# Side-chain preferences of a nanobody designed against a YafQ family toxin

The target is a YafQ family toxin from a type II toxin-antitoxin system: MMRIVQPSLFKKDVKRMRKRGKDLEKLKVVIQHLVAGDTLPVRNKDHALSGNWAGWRDCHIEPDWLLLYQVTEEALILGRTGTHADLF

The starting binder is a nanobody (VHH): EVKLVESGGGLVQPGGSLRLSCAASGRTSDIDLIGWYRQTPGKQRDLVAGILLGILELYGDSVKGRFTISRDNTKNTVYLQMNSLKPEDTAVYYCAAEIVDPRTDVITTYWGQGTQVTVSS

Computed backbone of the complex, before any changes:
Amino acid sequence: MMRIVQPSLFKKDVKRMRKRGKDLEKLKVVIQHLVAGDTLPVRNKDHALSGNWAGWRDCHIEPDWLLLYQVTEEALILGRTGTHADLF
Amino acid sequence: EVKLVESGGGLVQPGGSLRLSCAASGRTSDIDLIGWYRQTPGKQRDLVAGILLGILELYGDSVKGRFTISRDNTKNTVYLQMNSLKPEDTAVYYCAAEIVDPRTDVITTYWGQGTQVTVSS
């Protein structure tokens, strides 16, 4: 069973980006690719993180709008979303 | 606790349509993900469609363009409109709702009883 898992911080992050007027359709498109198991387009600059985020991936919804996520055998985990300044 | 009551399954011919309903009661304001999974014999439950955070409608790859998830904001009811049905859509369809505890991030999943959808000549 593939599940979508979102910690409470992700919910807060999405609300913040919506209040800033960001187009949540762009976020949905990327999440839809991840749910389908697709390779993300090159423009999303998908890459693995290290250090405190080891095991997580970073992809770009926009140049300064990130989605931090993890894929396991059982779930897609949506960790955080926001600008570089929001998350780092 | 969340209670989910499903309806709308049945037998249809290929190319036909069905509409599934899932009425949610209980801690419905706390639901973070609600939607539909399906299961065929010998396989695990697969995501069919879901509404994440009340606004992000997501679909499994095999149903995109044919199925539409929606909700009635006043009745805590989620619908799955299934069009252009194929024999491969034959499965038990389960409504599911997830609540994430904001203090612990523990996830609790509530399941409906399941409803059979059969697509056959």
């Amino acid at each position: 069973m593939m599940r979508i898992v979102q910690p409470s911080l992700f919910k807060k992050d999405v609300k913040r980006m919506r209040k800033r007027g960001k187009d949540l359709e762009k976020l949905k498109v990327v999440i839809q690719h991840l749910v389908a198991g697709d390779t993300l387009p090159v423009r999303n600059k998908d890459h693995a993180l290290s250090g405190n985020w080891a095991g997580w991936r970073d992809c770009h919804i926009e140049p300064d709008w990130l989605l931090l996520y993890q894929v396991t055998e059982e779930a897609l985990i949506l960790g955080r979303t926001g600008t570089h300044a929001d998350l780092f | 606790e969340v209670k989910l009551v499903e309806s709308g399954g049945g037998l249809v011919q290929p190319g036909g349509s069905l509409r599934l309903s899932c009425a949610a009661s209980g801690r419905t304001s706390d639901i973070d993900l609600i939607g539909w999974y399906r299961q065929t014999p010998g396989k695990q439950r697969d995501l069919v469609a879901g509404i994440l955070l009340g606004i992000l409608e997501l679909y499994g790859d095999s149903v995109k363009g044919r199925f539409t998830i929606s909700r009635d904001n006043t009745k805590n009811t989620v619908y799955l409109q299934m069009n252009s049905l194929k024999p491969e859509d034959t499965a038990v369809y389960y409504c599911a709702a997830e609540i994430v505890d904001p203090r612990t991030d523990v996830i609790t999943t509530y399941w409906g009883q399941g409803t059979q959808v059969t697509v056959s000549s």

The site combines the target's N-terminal stretch, including Arg3 to Pro7, with helical residues from Ser8 to Arg18 and from Leu24 to Ala36. The nanobody meets the former mainly through CDR3 and the latter mainly through CDR2. Its numbering is sequential and follows no antibody scheme. All structures and binding effects described here, however plausible, are computed rather than measured. Each mutant is compared with the working design, the best so far, which is replaced only by an improvement.

## 1. L53I

Leu53, in CDR2, rests against the target's Phe10, Lys11 and Val14. The predicted effect of L53I is much weaker binding. No reliable pose emerges. Since both residues are hydrophobic and equal in size, leucine's shape probably matters.

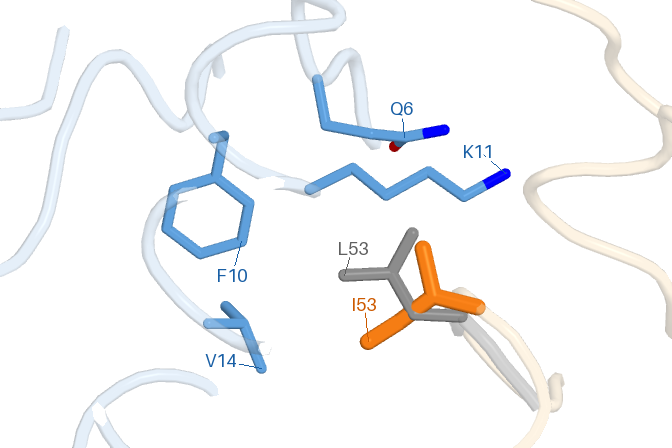
L53I overlaid on the earlier pose near target Phe10, Lys11 and Val14, with the old side chain gray, the new orange and target residues blue. Each close-up shows one of several predicted models, with close polar atoms joined by dashes; the text goes by what most predictions agree on, which may be fewer bonds.

## 2. L56I

Leu56, in CDR2, only grazes target Leu24, Leu27, Lys28 and Ile31. When L56I is tried, modelled binding drops. The mutant's placement is uncertain, but branching nearer the backbone may shorten an already marginal reach.

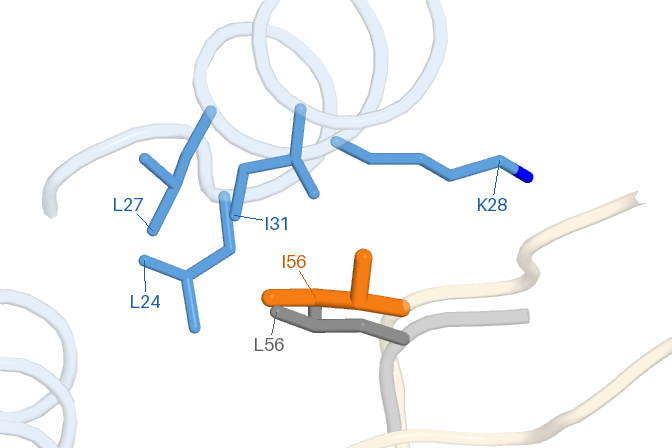
L56I beside target Leu24, Leu27, Lys28 and Ile31.

## 3. D32E

Asp32, in CDR1, forms a salt bridge with target Lys11. The D32E substitution severely compromises predicted affinity and leaves no dependable pose. The charge is preserved, so the extra methylene may misplace the carboxylate.

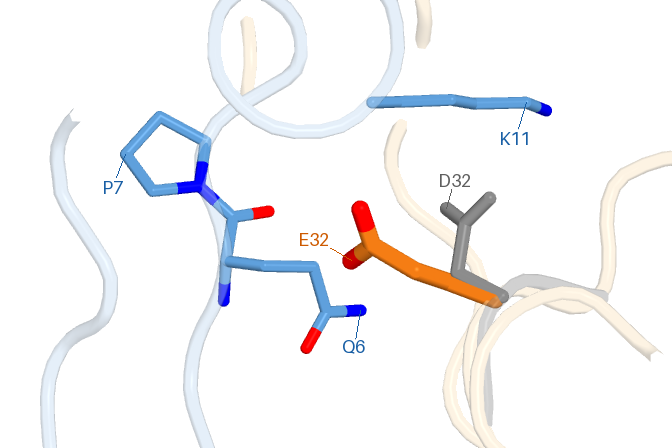
D32E overlaid on the earlier pose, with target Gln6, Pro7 and Lys11.

## 4. V100Y

V100Y alters the CDR3 valine that lies against target Pro7. The computed outcome for binding is a steep decline. The complex cannot be modelled with confidence; tyrosine may be too bulky for this space.

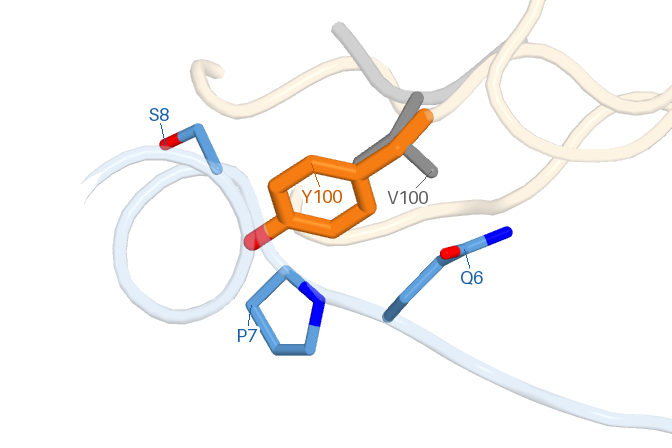
V100Y beside target Gln6, Pro7 and Ser8.

## 5. L58T

Leu58, in CDR2, contacts target Ile31 and Gln32. With L58T in place, predicted binding falls sharply. No trustworthy pose results, but the smaller, more polar threonine presumably covers Ile31 poorly.

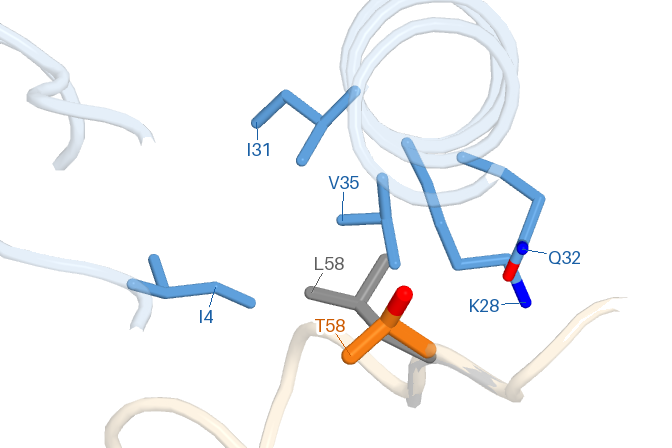
L58T overlaid on the earlier pose, near target Ile31, Gln32 and Val35.

## 6. E57S

Glu57, in CDR2, makes only glancing contact with target Lys28 and Gln32. The expected effect of E57S is much weaker binding, with no settled pose. Such slight contacts do not explain the loss, although longer-range attraction to Lys28 may contribute.

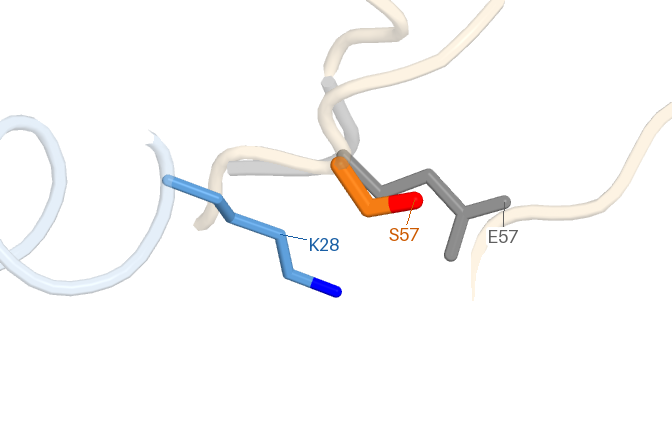
E57S beside target Lys28.

## 7. D105I

Asp105, in CDR3, sits against target Pro7 and hydrogen-bonds to both the backbone and side chain of Ser8. When D105I is tried, modelled binding drops steeply. The geometry is uncertain, but isoleucine's inability to form side-chain hydrogen bonds is a likely cause.

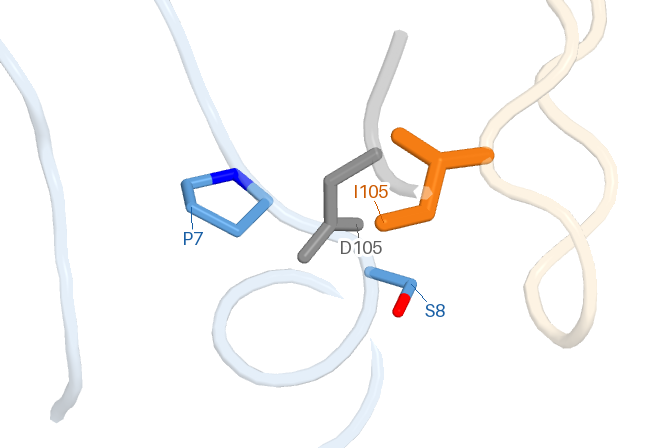
D105I beside target Pro7 and Ser8.

## 8. I55E

Ile55, in CDR2, lightly brushes target Arg18 and Leu24. The I55E substitution greatly boosts predicted affinity. Glu55 forms a salt bridge with Arg18, so the gain probably comes from exchanging an underused hydrophobic group for a complementary charge. This mutant becomes the working design.

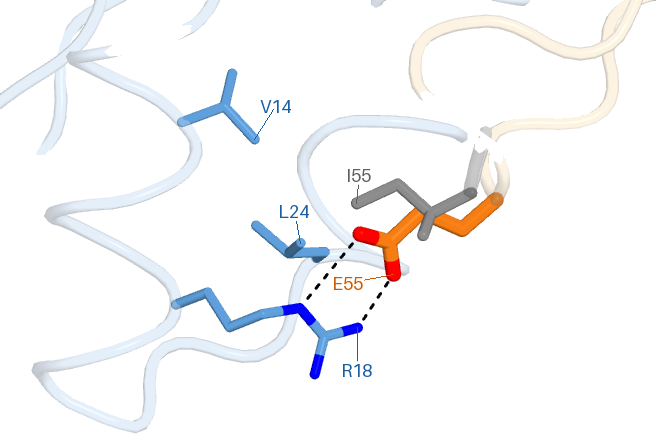
I55E beside target Val14, Arg18 and Leu24.

## 9. D105Q

D105Q replaces the binder aspartate that engages target Pro7 and Ser8. The computed outcome for binding is a decline. Gln105 still hydrogen-bonds to the backbone and side chain of Ser8 but loses the packing against Pro7, suggesting that the shorter, charged aspartate fits this corner better.

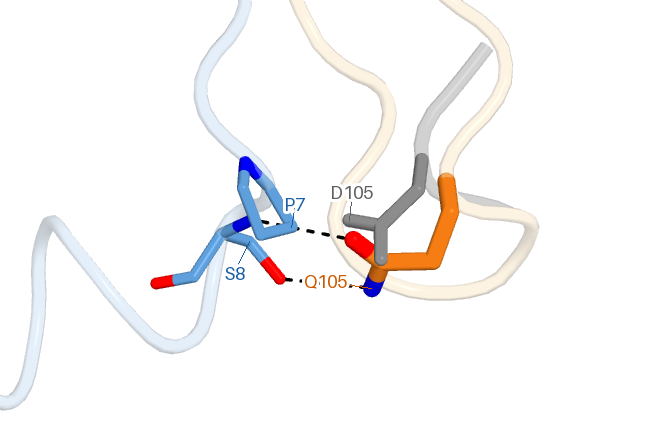
D105Q beside target Pro7 and Ser8.

## 10. L56H

In the working design, Leu56 now leans on target Lys28. With L56H in place, predicted binding falls sharply. No convincing pose is found; histidine may be too polar for a surface lined by the target's Leu24, Leu27 and Ile31.

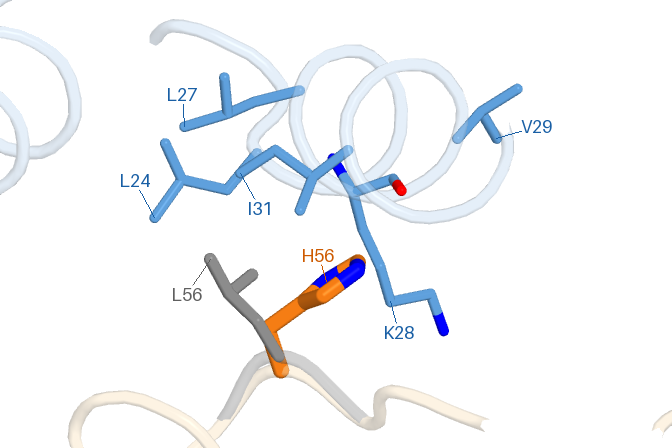
L56H overlaid on the earlier pose, near target Leu24, Leu27, Lys28 and Ile31.

## 11. L53S

The binder's Leu53 still covers target Phe10, Lys11 and Val14. The predicted effect of L53S is much weaker binding. The mutant has no well-defined placement, and a small, polar serine would presumably leave this largely nonpolar patch uncovered.

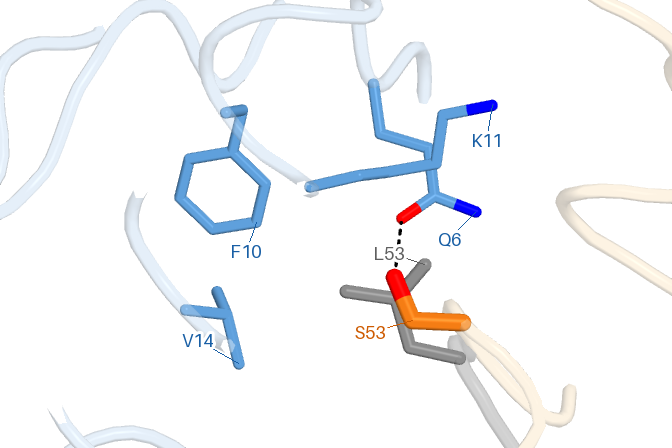
L53S beside target Gln6, Phe10, Lys11 and Val14.

## 12. L56I

The binder's Leu56, which contacts target Lys28, again becomes isoleucine, this time alongside Glu55. Binding drops, according to the model. Ile56 retains the Lys28 contact, and the binder's Glu57 gains a salt bridge to that lysine, so the contacts do not account for the decline.

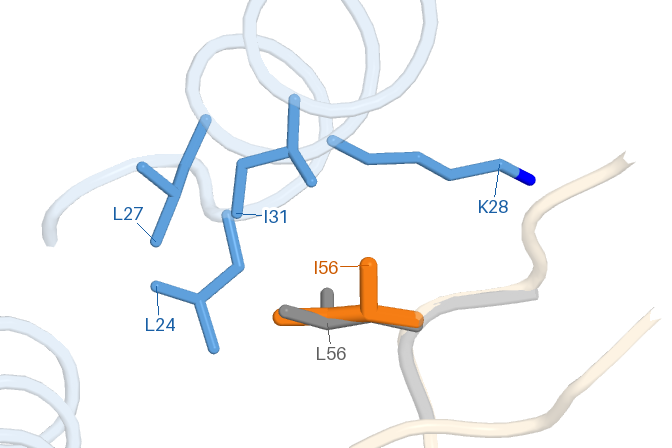
L56I near target Leu24, Leu27, Lys28 and Ile31.

## 13. E98Q

Glu98, in CDR3, forms a salt bridge with target Arg3. The E98Q substitution boosts predicted affinity. Gln98 instead hydrogen-bonds to the backbone of target Ile4, while the binder's Pro102 loses a backbone hydrogen bond to target Ser8. An amide can donate a hydrogen bond as well as accept one, which may suit this strand well enough to outweigh both losses. E98Q joins I55E in the working design.

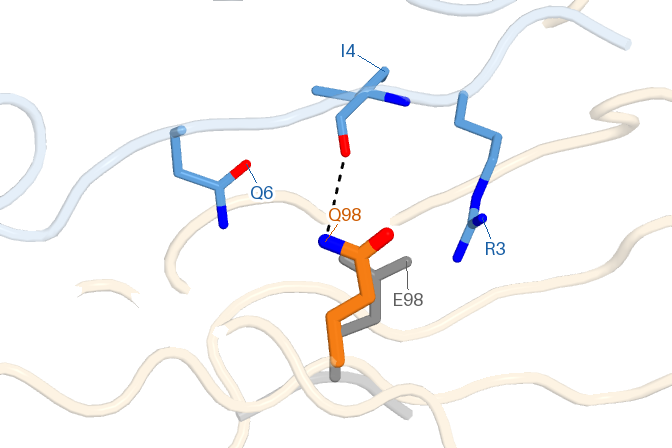
E98Q beside target Arg3, Ile4 and Gln6.

## 14. L58I

L58I reshapes the binder side chain lying against target Ile31 and Gln32. The computed outcome for binding is a decline. Ile58 keeps Ile31 and reaches target Ile4 and Val35 but gives up Gln32. The new contacts apparently do not make up for leucine's fit against the helix.

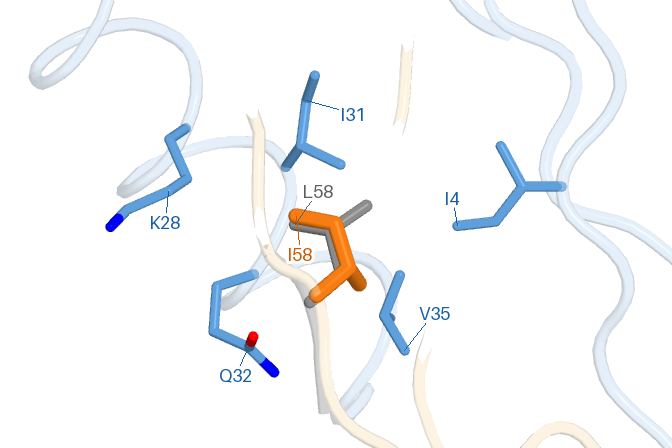
L58I beside target Ile4, Ile31, Gln32 and Val35.

## 15. D105L

The binder's Asp105 still touches target Pro7 and hydrogen-bonds to Ser8. With D105L in place, predicted binding falls sharply, and no reliable pose remains. Leucine resembles aspartate in outline but lacks its oxygens, which again points to a need for polar contact with Ser8.

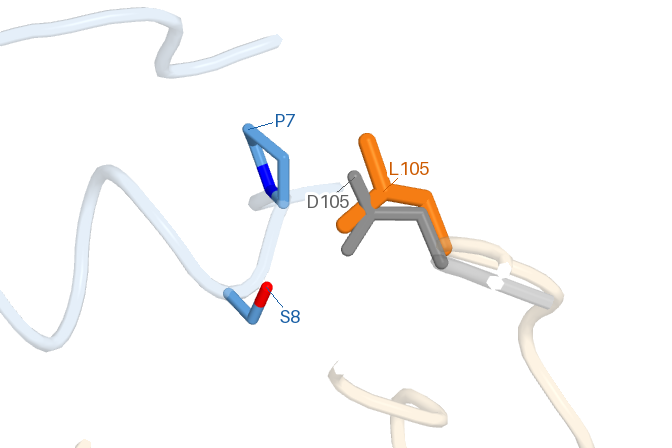
D105L overlaid on the earlier pose, with target Pro7 and Ser8.

## 16. L53Q

L53Q replaces the binder leucine resting on target Phe10, Lys11 and Val14. Its expected effect is much weaker binding. Gln53 keeps Lys11 and Val14 and hydrogen-bonds to target Gln6, but loses Phe10. The binder's Asp32 also gains a backbone hydrogen bond to Gln6 and packing against Lys11. These additions seem a poor exchange for a well-fitted nonpolar contact with Phe10.

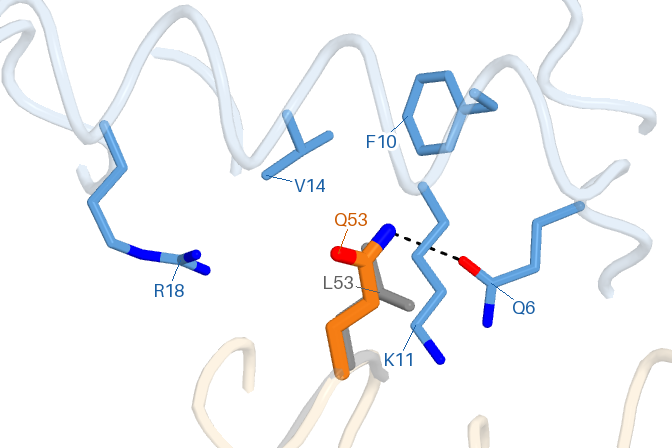
L53Q beside target Gln6, Phe10, Lys11 and Val14.

## 17. L58H

The binder's Leu58 lies against target Ile31 and Gln32. When L58H is tried, modelled binding drops steeply, and the pose is unresolved. Histidine and threonine both cost more than isoleucine does, suggesting that polarity is tolerated less well here than altered branching.

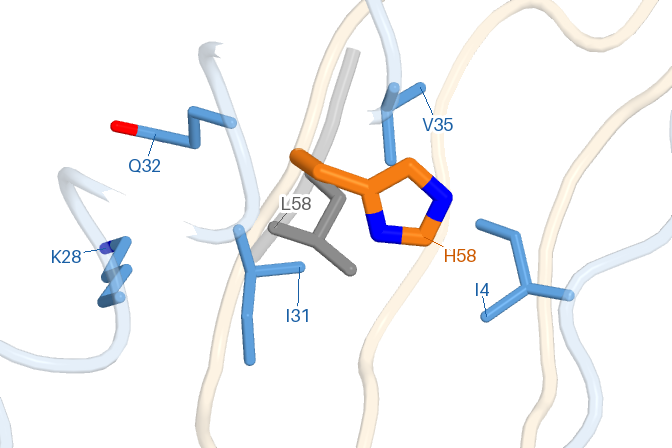
L58H beside target Ile4, Ile31, Gln32 and Val35.

## 18. L56F

The binder's Leu56 has target Lys28 as its main contact. The L56F substitution boosts predicted affinity. Phe56 keeps Lys28 and extends to target Val14, Leu24 and Leu27, probably filling a hydrophobic surface that leucine only partly covers. The binder's Glu57 gains a salt bridge with Lys28, but that also appears with the unfavorable L56I, so the ring's packing is the likelier explanation. L56F is retained.

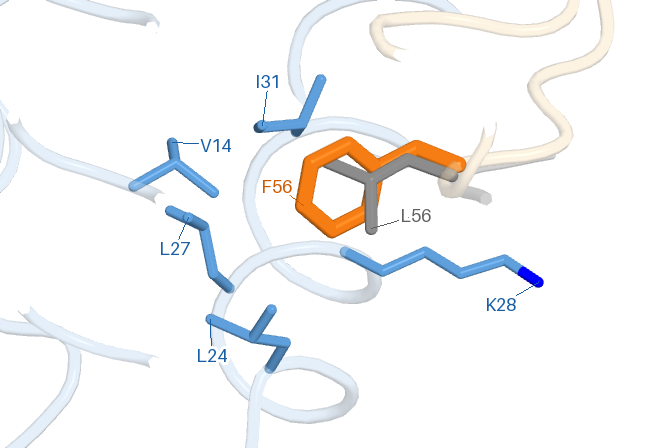
L56F beside target Val14, Leu24, Leu27 and Lys28.

## The resulting design and the target's preferences

The best design overall carries I55E, L56F and E98Q. Its interface is modelled with confidence, and it is predicted to bind far better than the starting nanobody.

Its sequence is: EVKLVESGGGLVQPGGSLRLSCAASGRTSDIDLIGWYRQTPGKQRDLVAGILLGEFELYGDSVKGRFTISRDNTKNTVYLQMNSLKPEDTAVYYCAAQIVDPRTDVITTYWGQGTQVTVSS

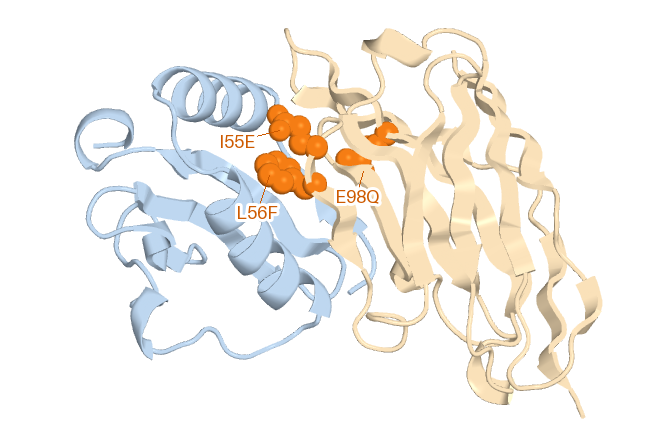
The whole final complex, with the target pale blue, the binder pale orange and the I55E, L56F and E98Q side chains as orange spheres.

The predictions favor a hydrophobic CDR2 core against the target's helices: leucine at 53 on Phe10, Lys11 and Val14, phenylalanine at 56 across Val14, Leu24, Leu27 and Lys28, and leucine at 58 on Ile31 and Gln32. Around this core they favor acidic binder residues facing basic target residues, pairing Asp32 with Lys11, Glu55 with Arg18 and Glu57 with Lys28.

Along the target's N-terminal stretch, they favor a neutral glutamine at binder position 98 for the Ile4 backbone, even at the cost of a salt bridge, a compact valine at 100 for Pro7, and aspartate at 105 for Pro7 and Ser8.

Among the substitutions examined, the predictions disfavor polar residues at 53, 56 and 58, serine at 57, a bulky ring at 100 and hydrophobic residues at 105. Chemical similarity is no safeguard: isoleucine at 53, 56 or 58 and glutamate at 32 all weaken predicted binding, suggesting that this surface selects for side-chain shape and length as well as chemistry.